Side-chain variation in a nanobody modelled against a bacterial EVE domain-containing protein

A tryptophan on one of the target's strands is the most distinctive residue of the site considered here, a largely hydrophobic surface bordered by charged side chains. The target is a bacterial EVE domain-containing protein, possibly a single domain of it, and the binder is a nanobody of 118 residues.

Target sequence: MVSEGDLVLVYYQDQPAVYARIEYIDPDIKKDWYQVTLQLLTIPSQTVTWILRASYIDGAPFTMGGKAMHLEEVKRITRQEKNKEEKPSKKTQGHGGKVIPFKKN

Starting nanobody sequence: QVQLVESGGGLVQPGGSLRLSCAASGFTLGNYAMIWVRQAPGKGPEWIAYIFLFGSETRDDSTKGRFTISRDNAKNTLYLQMTSLKPEDTALYYCARYPRADEPFDYRGPGTQVTVSS

Structure prediction before any mutation:
Amino acid sequence: MVSEGDLVLVYYQDQPAVYARIEYIDPDIKKDWYQVTLQLLTIPSQTVTWILRASYIDGAPFTMGGKAMHLEEVKRITRQEKNKEEKPSKKTQGHGGKVIPFKKN
Amino acid sequence: QVQLVESGGGLVQPGGSLRLSCAASGFTLGNYAMIWVRQAPGKGPEWIAYIFLFGSETRDDSTKGRFTISRDNAKNTLYLQMTSLKPEDTALYYCARYPRADEPFDYRGPGTQVTVSS
Repeated sequence: MVSEGDLVLVYYQDQPAVYARIEYIDPDIKKDWYQVTLQLLTIPSQTVTWILRASYIDGAPFTMGGKAMHLEEVKRITRQEKNKEEKPSKKTQGHGGKVIPFKKN
Repeated sequence: QVQLVESGGGLVQPGGSLRLSCAASGFTLGNYAMIWVRQAPGKGPEWIAYIFLFGSETRDDSTKGRFTISRDNAKNTLYLQMTSLKPEDTALYYCARYPRADEPFDYRGPGTQVTVSS
């Protein structure tokens, strides 16, 4: 479910710690393990690589050096598709009218 | 191809200071959780200091604020600054990389001996 390009919130010892983007998910020498490159969105940003099972990438809890951690996917907000509408073609805007066809009702 | 090589140990008098170094090759040290561990003769391994993205931590009950972990990402090197050394700090000190979730470290160096004696 979580894949390259997705955002996650990294939890460290049960506290939210930093947002990160998954940059790369590469196979590790052990099957079912992946070398996961994250860009941590600190100021300035940092790049790290962790070796995780597939389930940990998807949010199952794990430890790193004995410290509890998990990732939480930050789901994209899907833009609602507009219905097909004709656009105002005249000076509908001019008088500020109702205006803007950014939405309707 | 991953290697860790420690240096900076030796014989030191009580109250003295040492800075241990751990040079890493074959991987980018800043991308991993790193730990210093010591092992005295006849004892099990004891973690001393840990460094990761979100900070560092030293073992307060055994070091009482005398040890500091740090790293220099440009030199790909981990450090352990030790001060106010005591005879009970005598041990083999090694660095280790935590490679993967849930598992112990995968790579460690051969270690550097620290001996605190009069």

Numbering is sequential along each chain and follows no antibody scheme. Every structure and binding outcome below is a computational prediction, and none has been measured.

In the starting design, F52 and L53 of the binder's CDR2 rest against that tryptophan, target W50, while binder F54 covers target V10, Y12, A17 and V18. CDR3 forms backbone hydrogen bonds with target I51 and T63 and reaches the charged loop residues D28 and K30. Each candidate is made from, and compared with, the running best, which is initially this design.

The first candidate is Y98F+A101Y, in CDR3. Binder Y98 lies against target G65, while A101 pairs its backbone with target I51 and touches Y56 and F62. The combination appears detrimental to predicted binding and is set aside. No reliable pose emerges. A tyrosine may be too large for the alanine's place, although the loss of the hydroxyl at 98 could also contribute.

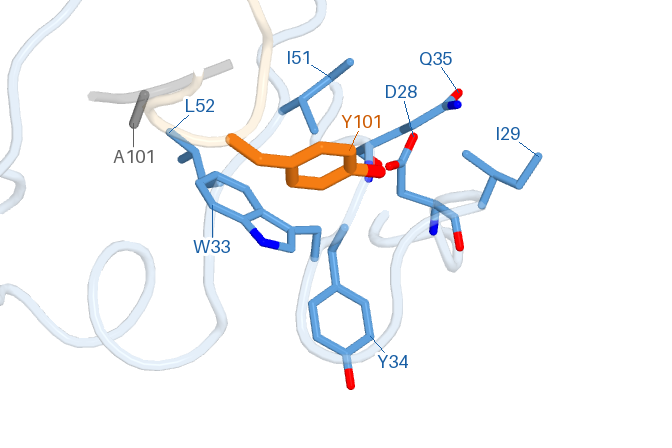
A101Y overlaid on the earlier pose, with the old side chain gray, the new one orange, and target residues including W33, I51 and L52 blue. Dashes in these pictures mark polar contacts in a single prediction; the text follows the consensus of the predictions, so the two can differ.

G30S adds a small polar side chain in CDR1, where the glycine only grazes target V48. Introducing it leaves predicted affinity essentially unchanged, and it is not kept. The serine finds no steady partner. Elsewhere, binder E57 gains a hydrogen bond to target Y12, perhaps offsetting the contacts that N31 and F52 lose with target V48 and M64.

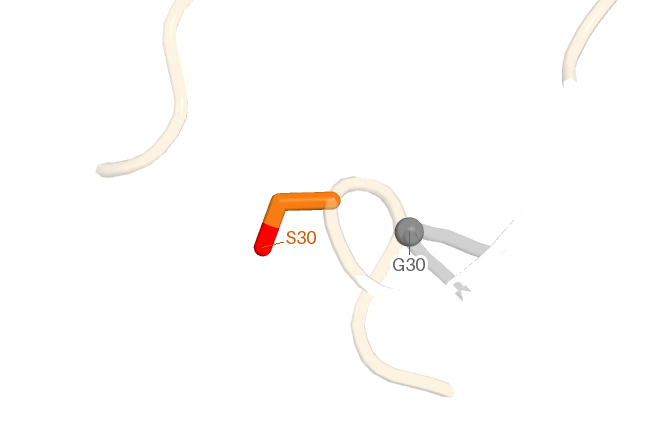
G30S, with no target residue close enough to be drawn.

The mutation N31Y replaces a CDR1 asparagine that rests on target V48. The binder's modelled hold is neither tighter nor looser, so asparagine stays. The ring reaches target T47 as well as V48, but this broader contact with the strand seems to be worth little.

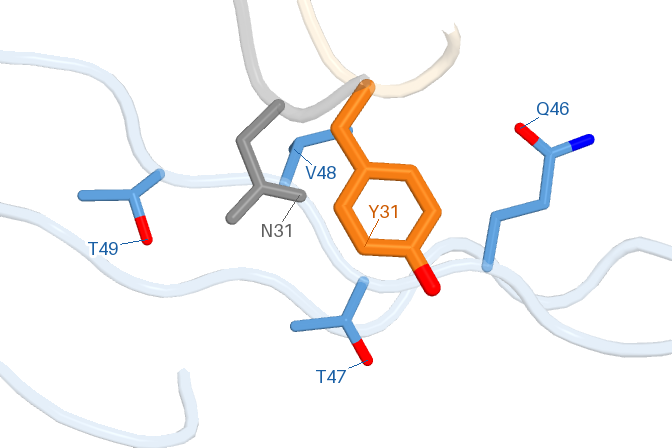
N31Y beside target Q46, T47, V48 and T49.

Y50W alters a CDR2 tyrosine that hydrogen-bonds to the backbone of target M64 and leans on K67. It appears inconsequential for predicted binding and is not retained. The new tryptophan touches target Y12 and K67 but lacks the hydrogen bond, and binder L53 loses contact with target W50. The gains and losses plausibly cancel.

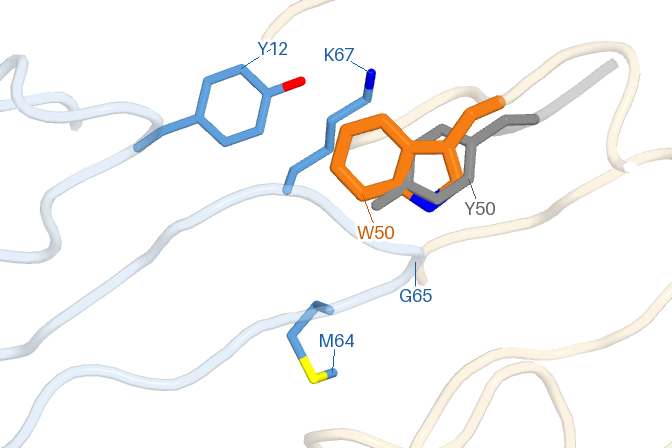
Y50W among target Y12, M64, G65 and K67.

R100G removes a CDR3 arginine that forms a salt bridge with target D28 and lies against W33, I51 and the like-charged K30. Computed affinity remains about the same, and the running best stands. Glycine merely brushes target I51 and M64, and binder L53 again leaves target W50. Relief from repulsion by K30 may compensate for the missing salt bridge.

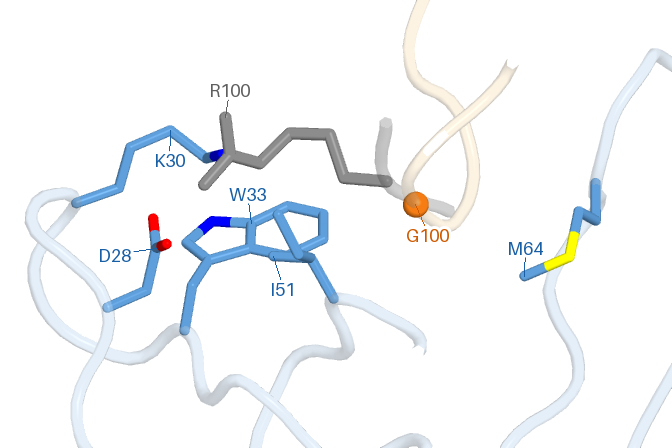
R100G with target D28, K30, W33, I51 and M64.

Y98A+R100G pairs the same truncation with removal of the ring that covers target G65. The predicted hold is neither stronger nor weaker, and neither mutation is carried forward. Both small residues make only glancing contacts, which suggests that the starting design depends little on either large side chain.

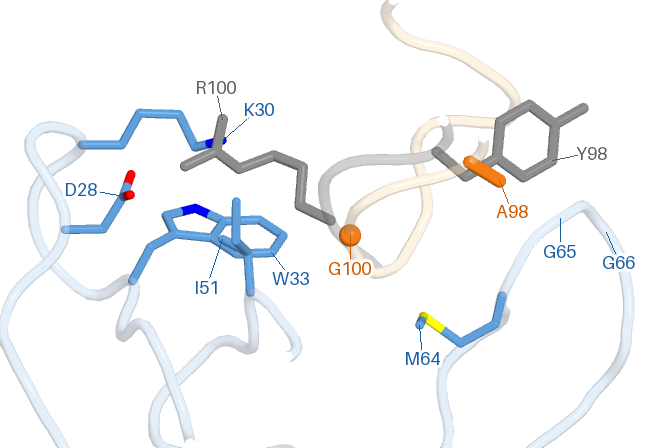
Y98A+R100G near target D28, K30, W33, I51 and G65.

N31V+A101W changes the binder's contact with target V48 and the alanine lodged by target I51, Y56 and F62. The pair appears harmful to modelled binding and is dropped. The complex cannot be placed with confidence. Neither mutation is isolated, but the resemblance to the candidate containing A101Y points to crowding at position 101.

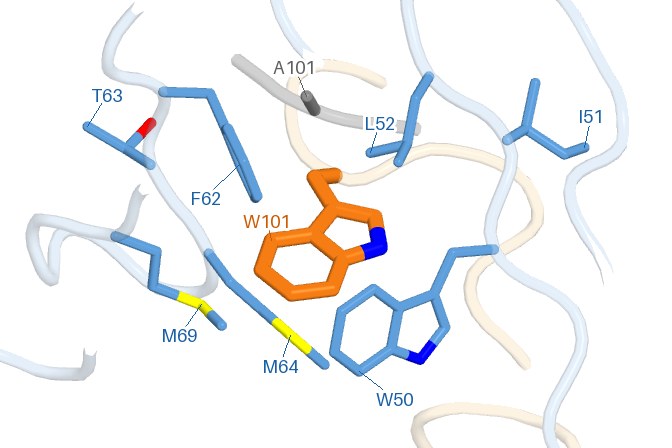
A101W with target W50, I51, F62, T63 and M64.

In P99D+R100Y, the proline has only slight contact with target I51, while the arginine supplies the salt bridge to target D28. Introducing both mutations leaves expected affinity about where it was, and neither is adopted. Binder D99 touches I51 and pairs with its backbone. Y100 hydrogen-bonds to target D28 and lies against K30, W33 and I51, apparently taking over much of the arginine's role.

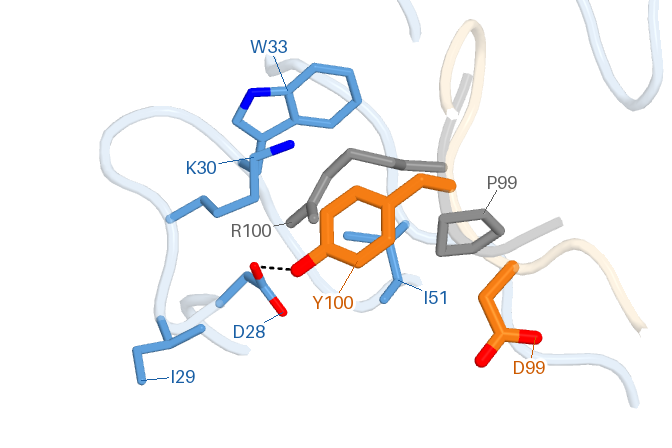
P99D+R100Y beside target D28, K30, W33 and I51.

D102G removes a CDR3 aspartate that hydrogen-bonds to target Y56 and T63 and touches F62. The effect on the computed hold is negligible, and aspartate remains. Glycine preserves the backbone pairing with T63, and binder E103 gains contact with target W33. The main chain may therefore matter more here than the carboxylate.

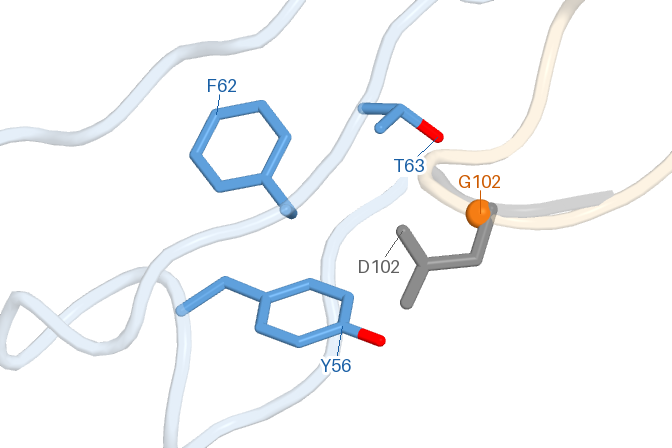
D102G with target Y56, F62 and T63.

N31F+Y50E replaces the asparagine on target V48 and the tyrosine that engages target M64 and K67. It appears unfavorable for predicted binding and is discarded. There is no dependable pose to interpret. Since an aromatic residue at 31 is tolerated in N31Y, suspicion falls on Y50E, which exchanges a ring for a charge that may be costly to bury.

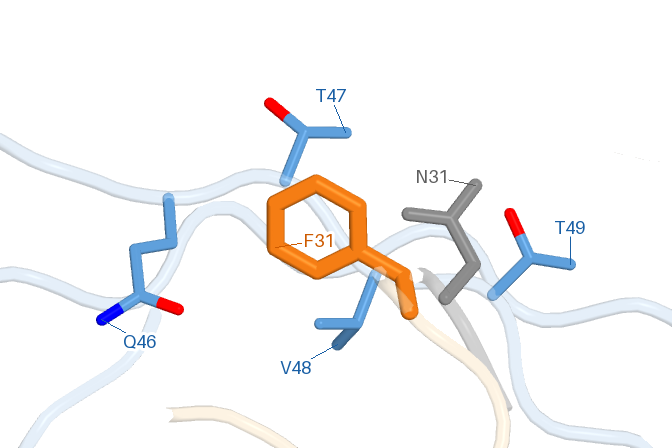
N31F overlaid on the earlier pose, beside target Q46, T47, V48 and T49.

F52Y+R100F adds a hydroxyl to the ring nestled against target W50, M64 and M69, and removes the arginine paired with target D28. These mutations decrease predicted affinity and are not kept. The resulting pose is uncertain. The hydroxyl might fit poorly among nonpolar neighbours, or F100 might cover D28 without offering it a hydrogen bond.

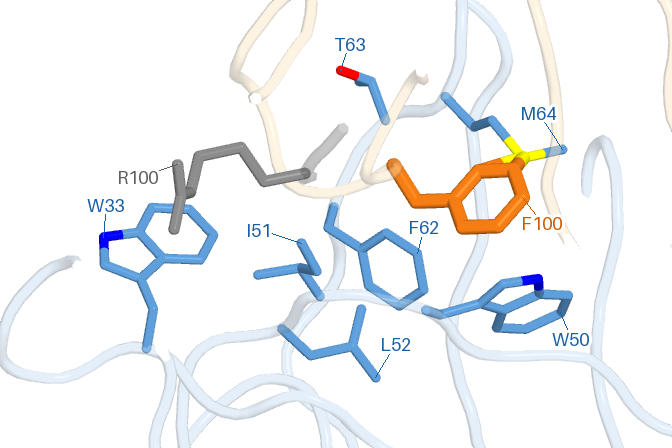
R100F with target W33, W50, I51 and F62.

N31M+E57Y alters the asparagine beside target V48 and the CDR2 glutamate that forms a salt bridge with target K67. The modelled hold is looser, so the starting design remains the running best. No trustworthy arrangement is obtained. Loss of the salt bridge is a reasonable explanation, though the methionine cannot be excluded.

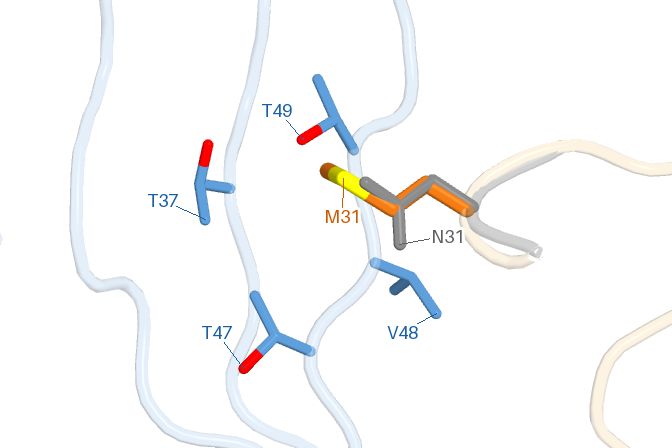
N31M overlaid on the earlier pose, near target T37, T47, V48 and T49.

L53W+Y98I enlarges the leucine that touches target L40, V48 and W50, and puts a branched aliphatic residue in place of the tyrosine on target G65. The pair appears beneficial to predicted binding, and this candidate becomes the running best. W53 keeps the leucine's partners, I98 reaches target M64 as well as G65, and binder A101 gains contact with target W33. Fuller hydrophobic packing is the likely cause, but the credit cannot be divided between the mutations.

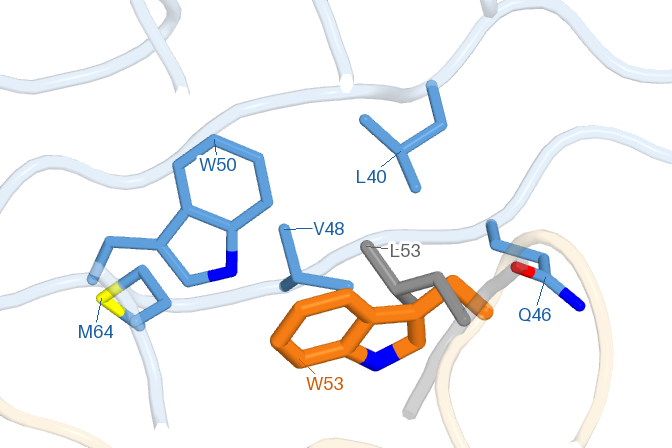
L53W among target L40, Q46, V48, W50 and M64.

F52Q+E57F changes two binder residues that now both engage target K67, the first by packing and the second through its salt bridge. Introducing them lowers computed affinity, and both are rejected. With no reliable structure, the cause remains open, although this candidate shares the loss of the glutamate with N31M+E57Y.

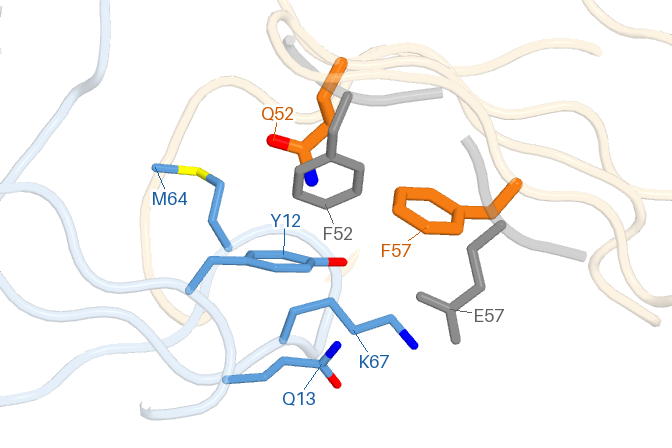
F52Q+E57F with target Y12, Q13, M64 and K67.

P99L replaces the CDR3 proline, which in the running best makes a backbone hydrogen bond with target I51. The predicted hold is much tighter, and the mutation is carried forward. Leucine keeps that bond and settles against target T49, W50 and I51, while binder E103 loses its salt bridge with target K30. The gain may come from the added packing, from freeing the loop of proline's constraint, or from both.

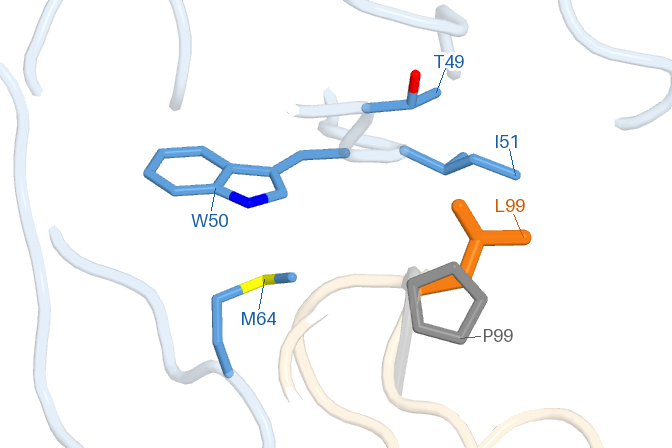
P99L against target T49, W50, I51 and M64.

G30N+E103S concerns two peripheral binder residues, a glycine with no stable target contact and a glutamate that now only skims target G65. It appears detrimental to computed binding and is set aside. N30 hydrogen-bonds to target Q46 and binder D102 gains a bond to target T63, while a backbone hydrogen bond between binder W53 and Q46 disappears. These exchanges do not clearly explain the decline.

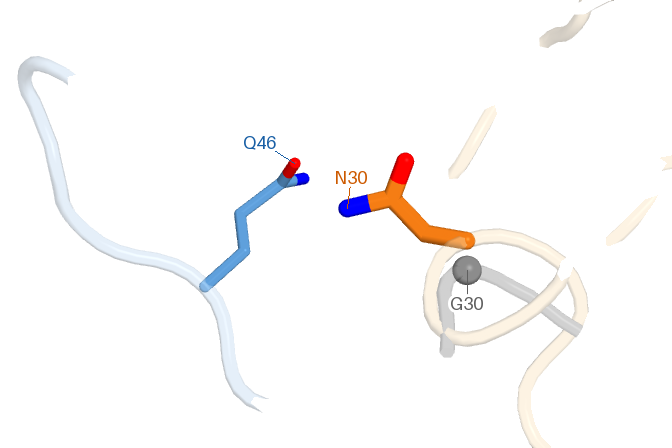
G30N beside target Q46.

N31Q+L99P lengthens an asparagine now in faint contact with target T47, V48 and T49, and restores proline where leucine lies on target T49, W50 and I51. Introducing the pair reduces predicted affinity, so the running best is unchanged. Glutamine is just as loosely engaged. Proline retains the backbone bond but not the packing, and binder I98 loses target M64. Given the result of P99L alone, the reversion is probably responsible.

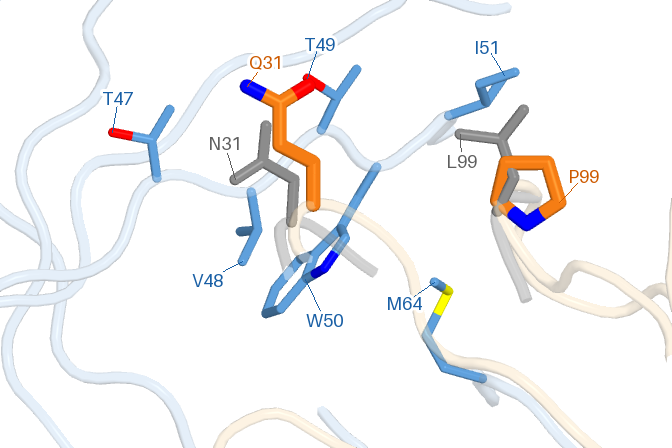
N31Q+L99P along target T47, V48, T49, W50 and I51.

F52H+L99A places a polar ring where phenylalanine now touches target Y12 and K67, and shortens the leucine on target T49, W50 and I51. The modelled hold is tighter, and both mutations enter the running best. H52 rests on Y12 and hydrogen-bonds to it, while A99 keeps only the backbone bond to I51. In CDR1, N31 engages target Q46 and the backbone of T47, and Y32 meets target V48. Binder W53 gives up its contacts with Q46 and V48, and E57 its bond to Y12. The histidine's bond and the closer CDR1 may outweigh these losses, and leucine's bulk seems dispensable in this combination.

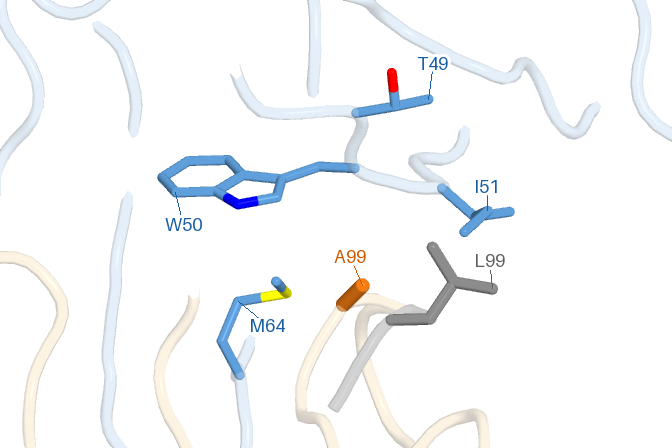
L99A with target T49, W50, I51 and M64.

H52I+R100G removes the histidine bonded to target Y12 and the arginine that pairs with target D28 and touches I51. It appears strongly detrimental to predicted binding and is not adopted. Isoleucine still touches Y12 but cannot hydrogen-bond through its side chain, and glycine makes only marginal contacts. The CDR1 contacts just gained are lost, although binder Y50 now bonds to Y12 and W53 regains target Q46 and V48. Because R100G alone is neutral in the starting design, H52I is the likelier cause, though the arginine may matter more in this background.

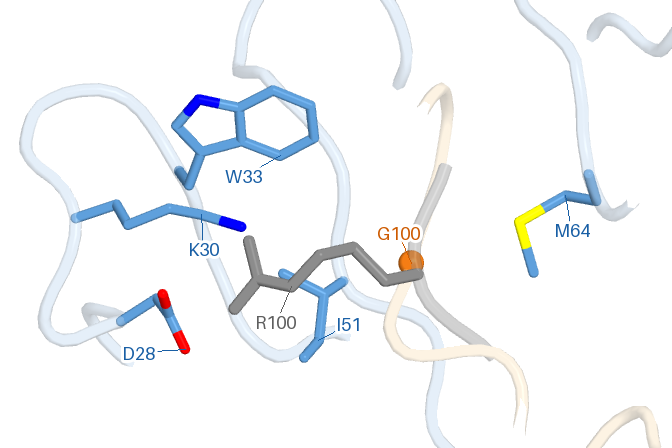
R100G near target D28, K30, W33, I51 and M64.

The best design overall carries F52H+L53W+Y98I+P99A. Its predicted binding is far better than that of the starting design, and its interface is modelled with confidence.

Final nanobody sequence: QVQLVESGGGLVQPGGSLRLSCAASGFTLGNYAMIWVRQAPGKGPEWIAYIHWFGSETRDDSTKGRFTISRDNAKNTLYLQMTSLKPEDTALYYCARIARADEPFDYRGPGTQVTVSS

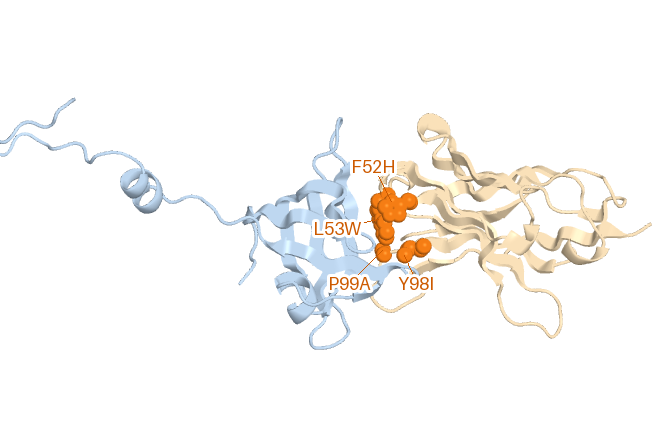
The whole final complex, with the target pale blue, the binder pale orange, and side chains that differ from the start as orange spheres.

The predictions favor a binder that combines aromatic packing from CDR2 with backbone pairing from CDR3. In CDR2, the preferred arrangement has a ring at 52 able to hydrogen-bond to target Y12, as histidine does, a tryptophan at 53 over target W50, M64 and M69, and F54, which is never varied, against target Y12, A17 and V18. In CDR3, it has a branched hydrophobic residue at 98 on target M64 and G65, leucine or alanine at 99, and a small residue at 101 beside target W33, Y56 and F62. The main chain of binder residues 99 and 101 pairs with target I51, and that of 102 with target T63. N31 and Y32 of CDR1 add hydrogen bonds to the backbone of target T47 and T49.

The side chains at binder positions 100 and 102 look replaceable, at least in the starting design, and enlarging residue 30 or 31 brings no predicted gain. Proline at 99 is disfavored relative to leucine. On the weaker evidence of paired mutations, the predictions also argue against large aromatics at 101, glutamate at 50, an aromatic in place of E57, and tyrosine, glutamine or isoleucine at 52.